# An antibody Fv against a PadR family regulator

An arginine in a loop of the PadR family transcriptional regulator from Faecalibaculum rodentium marked this binding site, reaching between the antibody's heavy chain (HC) and light chain (LC). Two lysines followed it in the sequence, and nearby helices offered a surface flanked by tyrosines. All structures and outcomes here were computed, not measured.

Target sequence: MYENDLPLTESMFYILLALHEPRHGYAITQAVEQMTCSRVKLGAGTLYGALKTMQKKGWIEPCGEAPGSRGKKEYRLTREGSEVFEAETERMKEALKNAERVL

Starting Fv: VH: EVKLDETGGGLVQPGRPMKLSCVASGFDFVFAEMNWVRQSPEKGLEWVAQIFLNDDEIETYYSDSVKGRFTISRDDSKSSVYLQMNNLRAEDMGIYYCTSTQLDDNYWGQGTLVTVSA VL: DVVMTQTPLSLPVSLGDQASISCRSSQSLDQPNGKAQLHWYLQKPGQSPKLLIYKVSNRASGVPDRFSGSGSGTDFTLKISRVEAEDLGVYFCSQSTKESTTFGGGTKLEIK

Predicted starting complex, target first:
């Protein structure tokens, strides 16, 4: 139950979506850019600000695997992160269902 | 198209400084791992220095042969990487390449020649 | 530092031959979280090196499937199944650690 955390920002939503596979920061930006056909382009400030917030909320965590040769940090969803993503998805389904009354 | 354009090489006397520049285009410069790699007949390919954004912090690394003498830096507004080389020695001479790595992609410039001679 | 030793230094071939190039590291490159940071580059005459194989066995974009990489621990191999004229040049392996990168000395692939 994540009522006080919703709605997510568009950036947070797509970052959580991309982190259904472990990724480091640049890989997150590329996955988001690809899945949105270049509509959502995350700059470093927006990306790392969102990552810090979501890590503080317990939605993402550093990946347990050792970093590559240069020590780039990777992130993955926690169980809580998966749950908040699902809650946001259900909120968007409800909104779409209600909007169909006038479409 | 990715482009890496090194400049600043030339002839320099031992003990003197020289600064190399690399202008990049065609990729997300802020997130790239940028390197300087040099090539000489005697030592082949030798990694020199690296700069990249790790999480929210700029990290730099240097080979032991250049630590304390060389400084790598970058200017994101110009998509440029620099190598300040102080106290140059004969063993520093060679072709200096700017390279970038992003995810699994890797690119090299054409290189700039550094000649260290009295 | 990790020392990378390539053999042979020179590899004369006829077009259409299979070629095999060895790269040995002074210490294990195995990583618990994935494949070793072991890469192969081709430098054609008058050009800068270009990435050929990354992380032991993955072909870079545009690299033909006649190139393959394998190995683990301290022993790595690049194979070319049927050498073509555009494959001639000097091959380098490299490895990266958190704090450094080192290259092999190169293997020149040339016509007999």

Numbering runs sequentially along each chain, not by an antibody scheme. Binder residues carry HC or LC, and all others belong to the target. Each mutant was made from and compared with the baseline, the best design up to that point.

## The heavy chain along the helices and lysines

With HC V30F + HC D56W, the binder was expected to bind far less tightly than the starting baseline. HC V30 had only grazed A44, while HC D56 had rested against Y48 and formed a salt bridge with K52. The mutant could not be placed reliably on the target, so added bulk and lost charge were only possible causes.

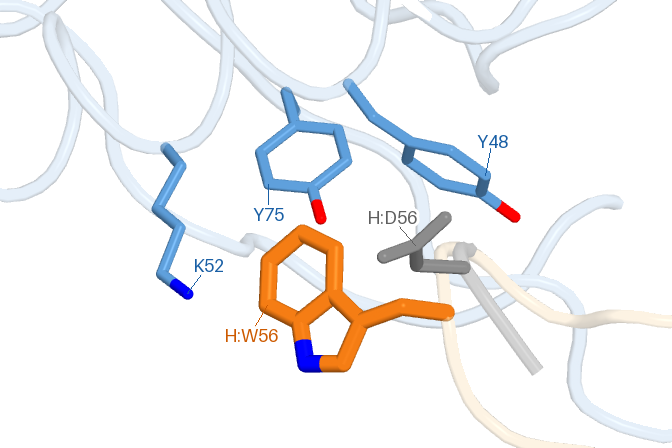
HC D56W is shown with target Y48, K52 and Y75, the old side chain in gray, the new in orange and the target residues in blue. The close-ups each come from a single predicted structure, whose polar contacts are dashed; the description keeps to bonds found in a majority of the models.

The HC D28R + HC N54D mutant was predicted to bind more avidly and became the baseline. In CDR-H1, HC R28 traded the aspartate's contact with Y26 for a hydrogen bond to the L42 backbone. In CDR-H2, HC D54 kept a hydrogen bond to the K73 backbone, lost the one to G71 and settled against K72. A negative charge plausibly suited those lysines, though either change could have supplied the gain.

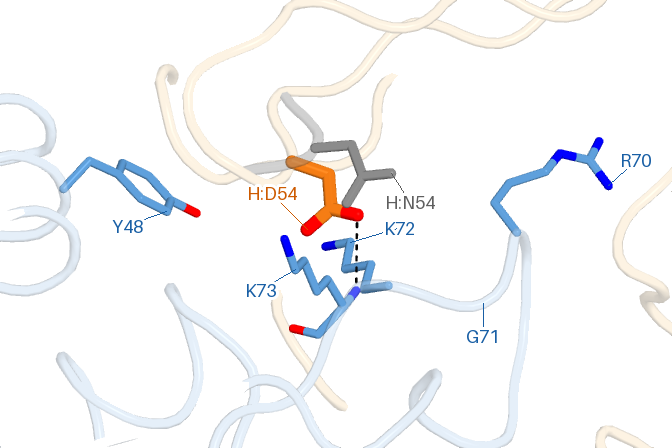
HC N54D is shown with target G71, K72 and K73.

HC F31P + LC T101E was flagged for a large predicted loss of affinity. The ring of HC F31 had nestled among Y26, T29, A44 and L47, whereas LC T101 had scarcely reached R70. No dependable binding geometry emerged. Proline could hardly have covered the same helical surface, but its effect was not separated from the glutamate's.

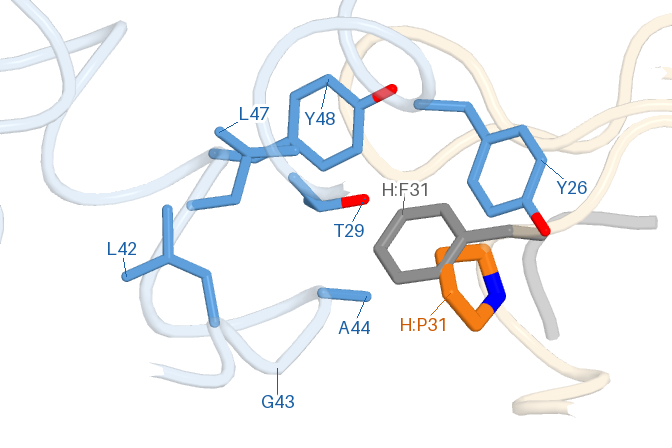
HC F31P is shown with target Y26, T29, A44 and L47.

## CDR-L3 at the arginine loop, the heavy chain at Y48

The LC S96T + LC T101D variant gained predicted affinity and was carried forward. LC T96 made fuller contact with S69 than the serine had, and LC D101 turned a marginal contact with R70 into a salt bridge. A carboxylate is a natural partner for arginine's positive guanidinium group, which probably contributed.

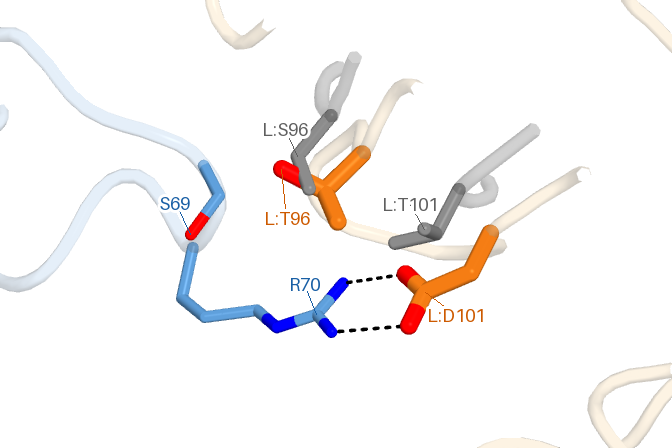
LC S96T + LC T101D is shown with target S69 and R70.

Here HC F31W + HC D54N lowered modelled binding. Tryptophan kept the phenylalanine's contacts and also reached Y48, while asparagine kept the aspartate's contacts without its charge. Across the interface, LC Q37, LC T96 and LC K98 lost contacts with S69. The larger ring may have shifted the Fv, or the missing charge may have mattered.

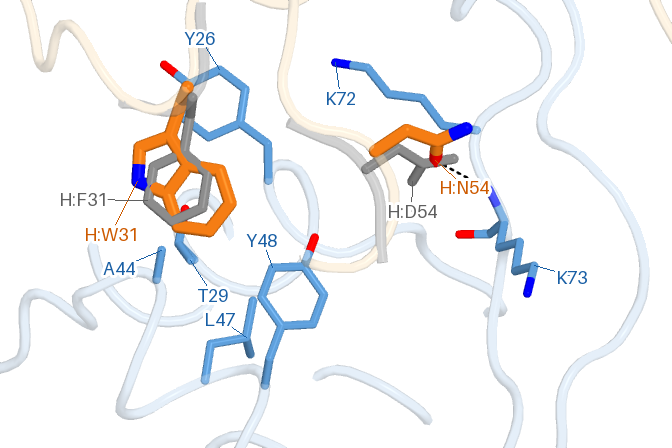
HC F31W + HC D54N is shown with target Y26, Y48, K72 and K73.

When HC L53F + HC D56L was assessed, the binder underperformed the baseline in prediction. Both new side chains lay against Y48, as the old ones had, so the more hydrophobic pair found no new partner. The heavy chain gained contacts elsewhere, but LC Q37 left S69, and LC T97 and LC K98 lost contacts with R70, perhaps an unfavorable trade.

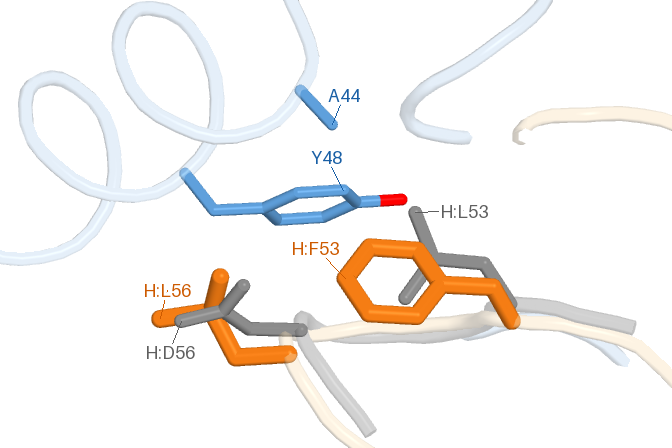
HC L53F + HC D56L is shown with target A44 and Y48.

With HC D56P + LC K98P, binding was expected to be much weaker. LC K98 had formed a salt bridge with E65, a backbone hydrogen bond with S69 and a contact with R70; proline offered only a backbone hydrogen bond to R70. HC P56 and HC L53 came away from Y48, and HC D55 lost its salt bridge with K73. Proline restricts the backbone and lacks an amide hydrogen, so it may have disturbed both loops.

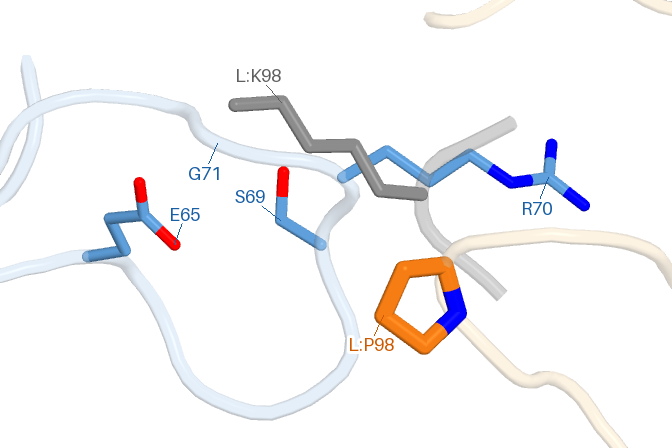
LC K98P is shown with target E65, S69 and R70.

The HC Q50S + LC T97Q mutant was predicted to bind more avidly, and both changes were kept. The smaller HC S50 still hydrogen-bonded to R70, and the framework residues HC W47 and HC Y61 now met that arginine, suggesting that serine had made room. LC Q97 moved its backbone hydrogen bond from R70 to the S69 backbone, which LC T96 also engaged.

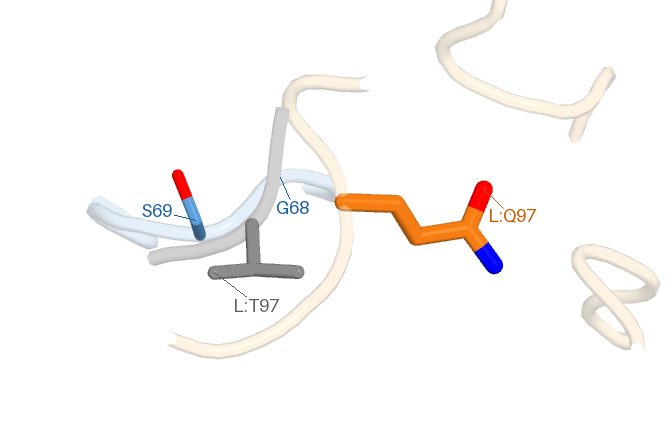
LC T97Q is shown with target G68 and S69, the old binder laid onto the new pose.

## The acidic residues facing R70, K72 and K73

HC D55S + LC D101G drew a flag for a steep fall in predicted affinity. HC S55 preserved the hydrogen bond to Y75 but lost the salt bridge with K73. LC G101 gave up both the R70 salt bridge and a hydrogen bond to S69, and neighboring backbone bonds to S69 disappeared. HC E33 paired with R70 instead, apparently without making up the loss.

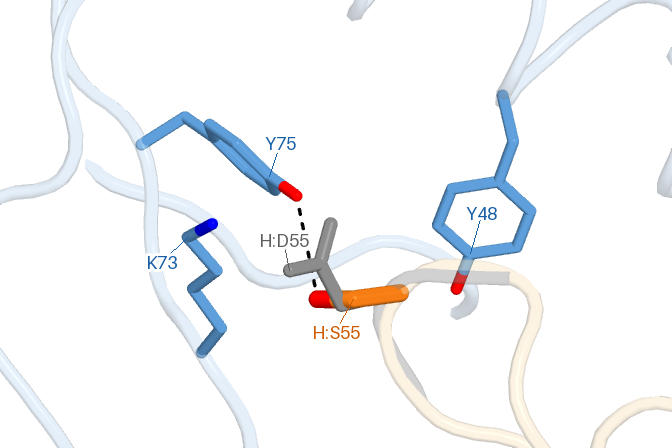
HC D55S is shown with target Y48, K73 and Y75.

The HC D54N + LC T96S variant, which restored two starting residues, lost a great deal of predicted affinity. HC N54 retained the K72 and K73 contacts and added a bond to the G71 backbone, while LC S96 retained the bonds to S69. These contacts did not explain the result, although both mutants that removed the charge at HC 54 had fared poorly.

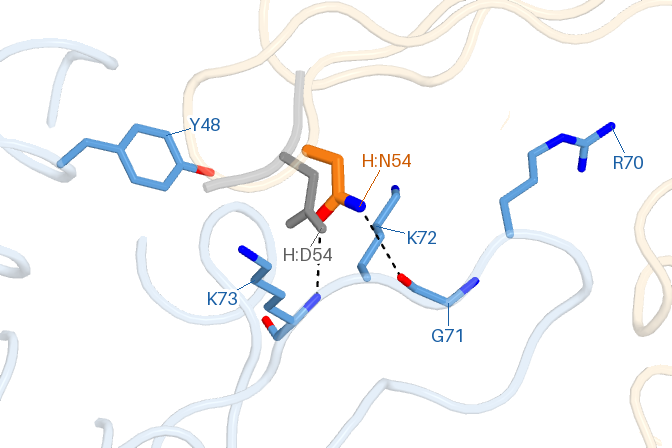
HC D54N is shown with target G71, K72 and K73.

Here HC L53G + HC D55A + HC L103M sharply lowered computed binding. In the baseline, HC L53 had leaned on Y48, HC D55 had held K73 and Y75, and HC L103 had covered Y26, A27 and Q30. The mutant's placement was uncertain. Trimming two CDR-H2 side chains was a plausible cause, but the methionine could not be judged separately.

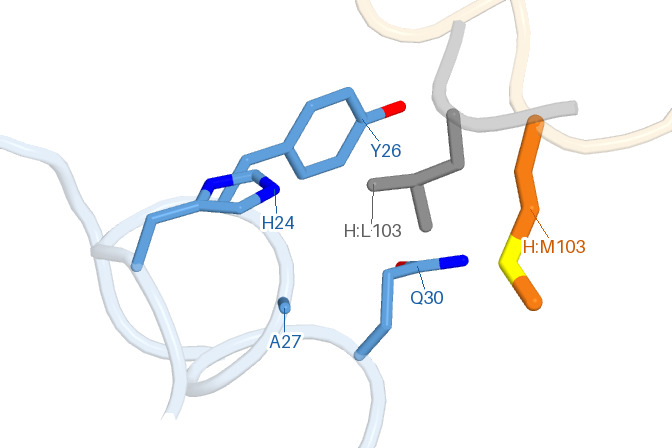
HC L103M is shown with target Y26, A27 and Q30, the variant laid onto the earlier design's pose.

On assessment, HC D55K + HC D56E + LC N33S fell far short of the baseline in predicted binding. HC K55 put a positive charge beside K73, replacing a salt bridge with likely repulsion. HC E56 stayed against Y48, and LC S33, like the asparagine before it, only skimmed the target loop. LC T96 also lost its bonds to S69.

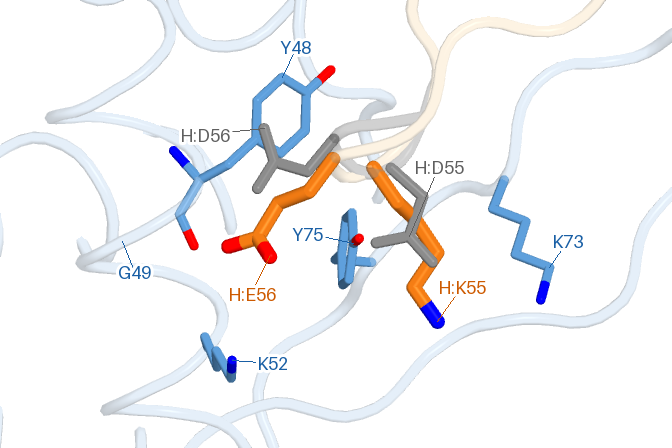
HC D55K + HC D56E is shown with target Y48, K52, K73 and Y75.

With HC E33T + LC E99F + LC D101A, the binder was expected to hold on far less tightly. HC 33 made little contact before or after, and LC F99 lay more fully against R70 than the glutamate had. LC A101, however, lost the aspartate's bonds to R70 and S69, and nearby backbone bonds to S69 vanished, as they had with glycine. This suggested that LC D101 helped seat CDR-L3.

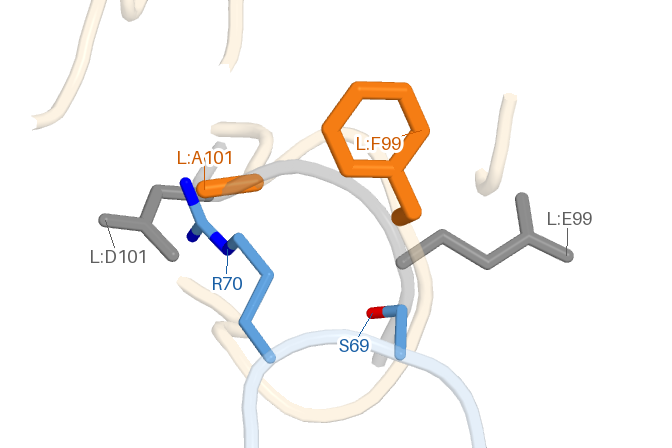
LC E99F + LC D101A is shown with target S69 and R70.

## The rim of the site and the pocket around R70

The HC R28W + LC T96M mutant was predicted to bind less avidly. Tryptophan spread over K41, L42 and G43 but surrendered the arginine's salt bridge with target E33 and its hydrogen bond to L42. LC M96 touched R70 instead of bonding to S69. Both positions exchanged directed polar bonds for packing, which seemed a poor bargain.

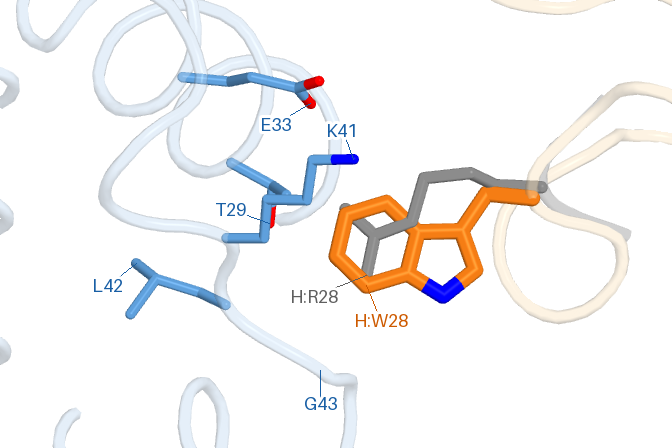
HC R28W is shown with target E33, K41, L42 and G43.

HC R28F + HC S50F was flagged for a severe predicted loss of affinity. The changes removed the side chains that had bonded to target E33, L42 and R70, and no trustworthy complex was obtained. A ring at HC 50 might have crowded the space that R70 occupied.

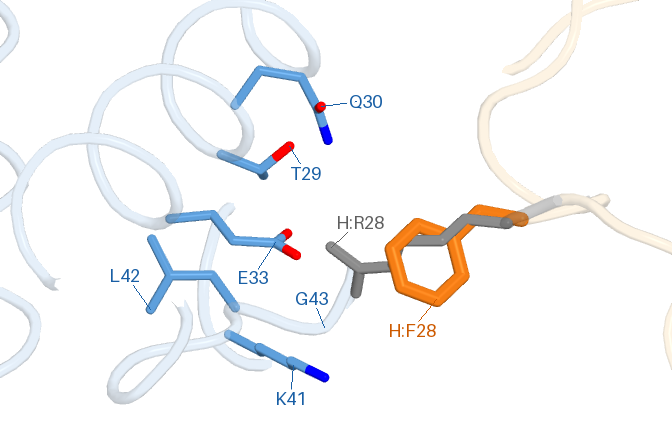
HC R28F is shown with target E33, K41 and L42.

The HC F52Q + HC L103I + LC Q31I variant gained predicted affinity and became the baseline. HC Q52 replaced aromatic contacts with R70 and K72 by a hydrogen bond to the R70 backbone. HC I103 kept the leucine's contacts with Y26, A27 and Q30, and LC I31 fitted against the nonpolar ring of P67, which glutamine had merely brushed. HC E33 also gained a salt bridge with R70, while LC D101 lost its bond to S69. No single change could be credited.

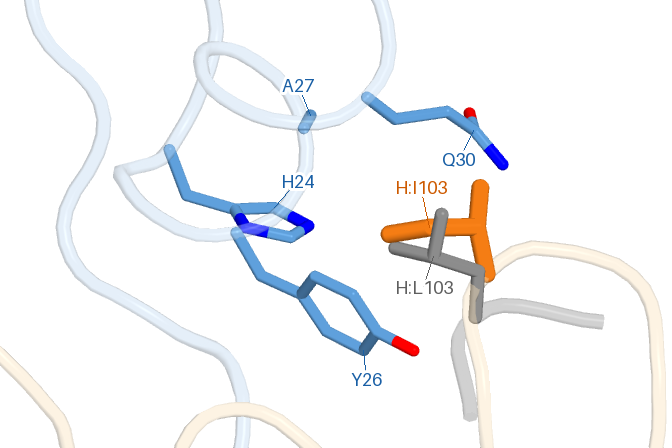
HC L103I is shown with target H24, Y26, A27 and Q30.

Here HC L53Y + LC I31L reduced modelled binding. Tyrosine stayed on Y48 and reached A44, but the backbone hydrogen bond from HC 53 to K72 was lost, and HC Q102 left Y26. LC L31 still touched P67. As with phenylalanine earlier, a ring at HC 53 may have fitted less well than leucine, though neither was tried alone.

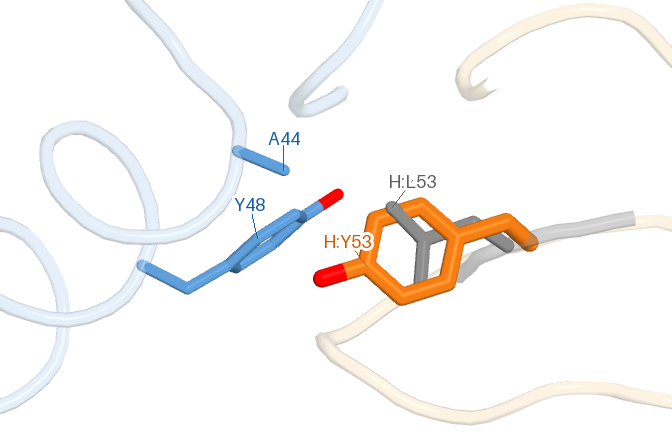
HC L53Y is shown with target A44 and Y48.

## The interface as a whole

The best design carried HC D28R + HC Q50S + HC F52Q + HC N54D + HC L103I together with LC Q31I + LC S96T + LC T97Q + LC T101D. It was predicted to bind far better than the starting Fv, and its interface was modelled with confidence.

Final Fv: VH: EVKLDETGGGLVQPGRPMKLSCVASGFRFVFAEMNWVRQSPEKGLEWVASIQLDDDEIETYYSDSVKGRFTISRDDSKSSVYLQMNNLRAEDMGIYYCTSTQIDDNYWGQGTLVTVSA VL: DVVMTQTPLSLPVSLGDQASISCRSSQSLDIPNGKAQLHWYLQKPGQSPKLLIYKVSNRASGVPDRFSGSGSGTDFTLKISRVEAEDLGVYFCSQTQKESDTFGGGTKLEIK

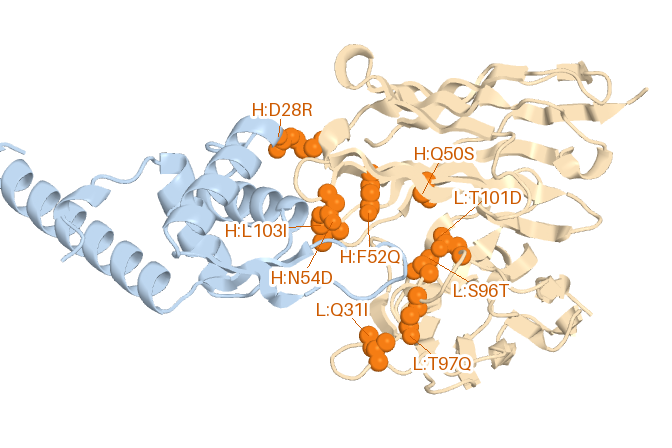
The final complex is shown with the target in pale blue, the binder in pale orange and the side chains that differ from the start as orange spheres.

Because changes always came in groups, the preferences at single positions remained inferences. The predictions favored acidic side chains facing the target's basic stretch: LC D101 and HC E33 at R70, and HC D54 and HC D55 at K72 and K73. Around R70 they favored a small residue at HC 50, a hydrogen-bonding one at HC 52 and the framework rings of HC W47 and HC Y61, with the CDR-L3 backbone bonded to S69.

Elsewhere they favored phenylalanine at HC 31 against the helices, arginine at HC 28 beside target E33, and branched aliphatic residues at HC 53, HC 103 and LC 31 against Y48, Y26 and P67, respectively. They disfavored mutants that removed the acids at HC 54, HC 55 or LC 101, placed a positive charge beside K73, put proline into the contacting loops, or introduced bulkier rings at HC 28, HC 31, HC 50, HC 53 or HC 56.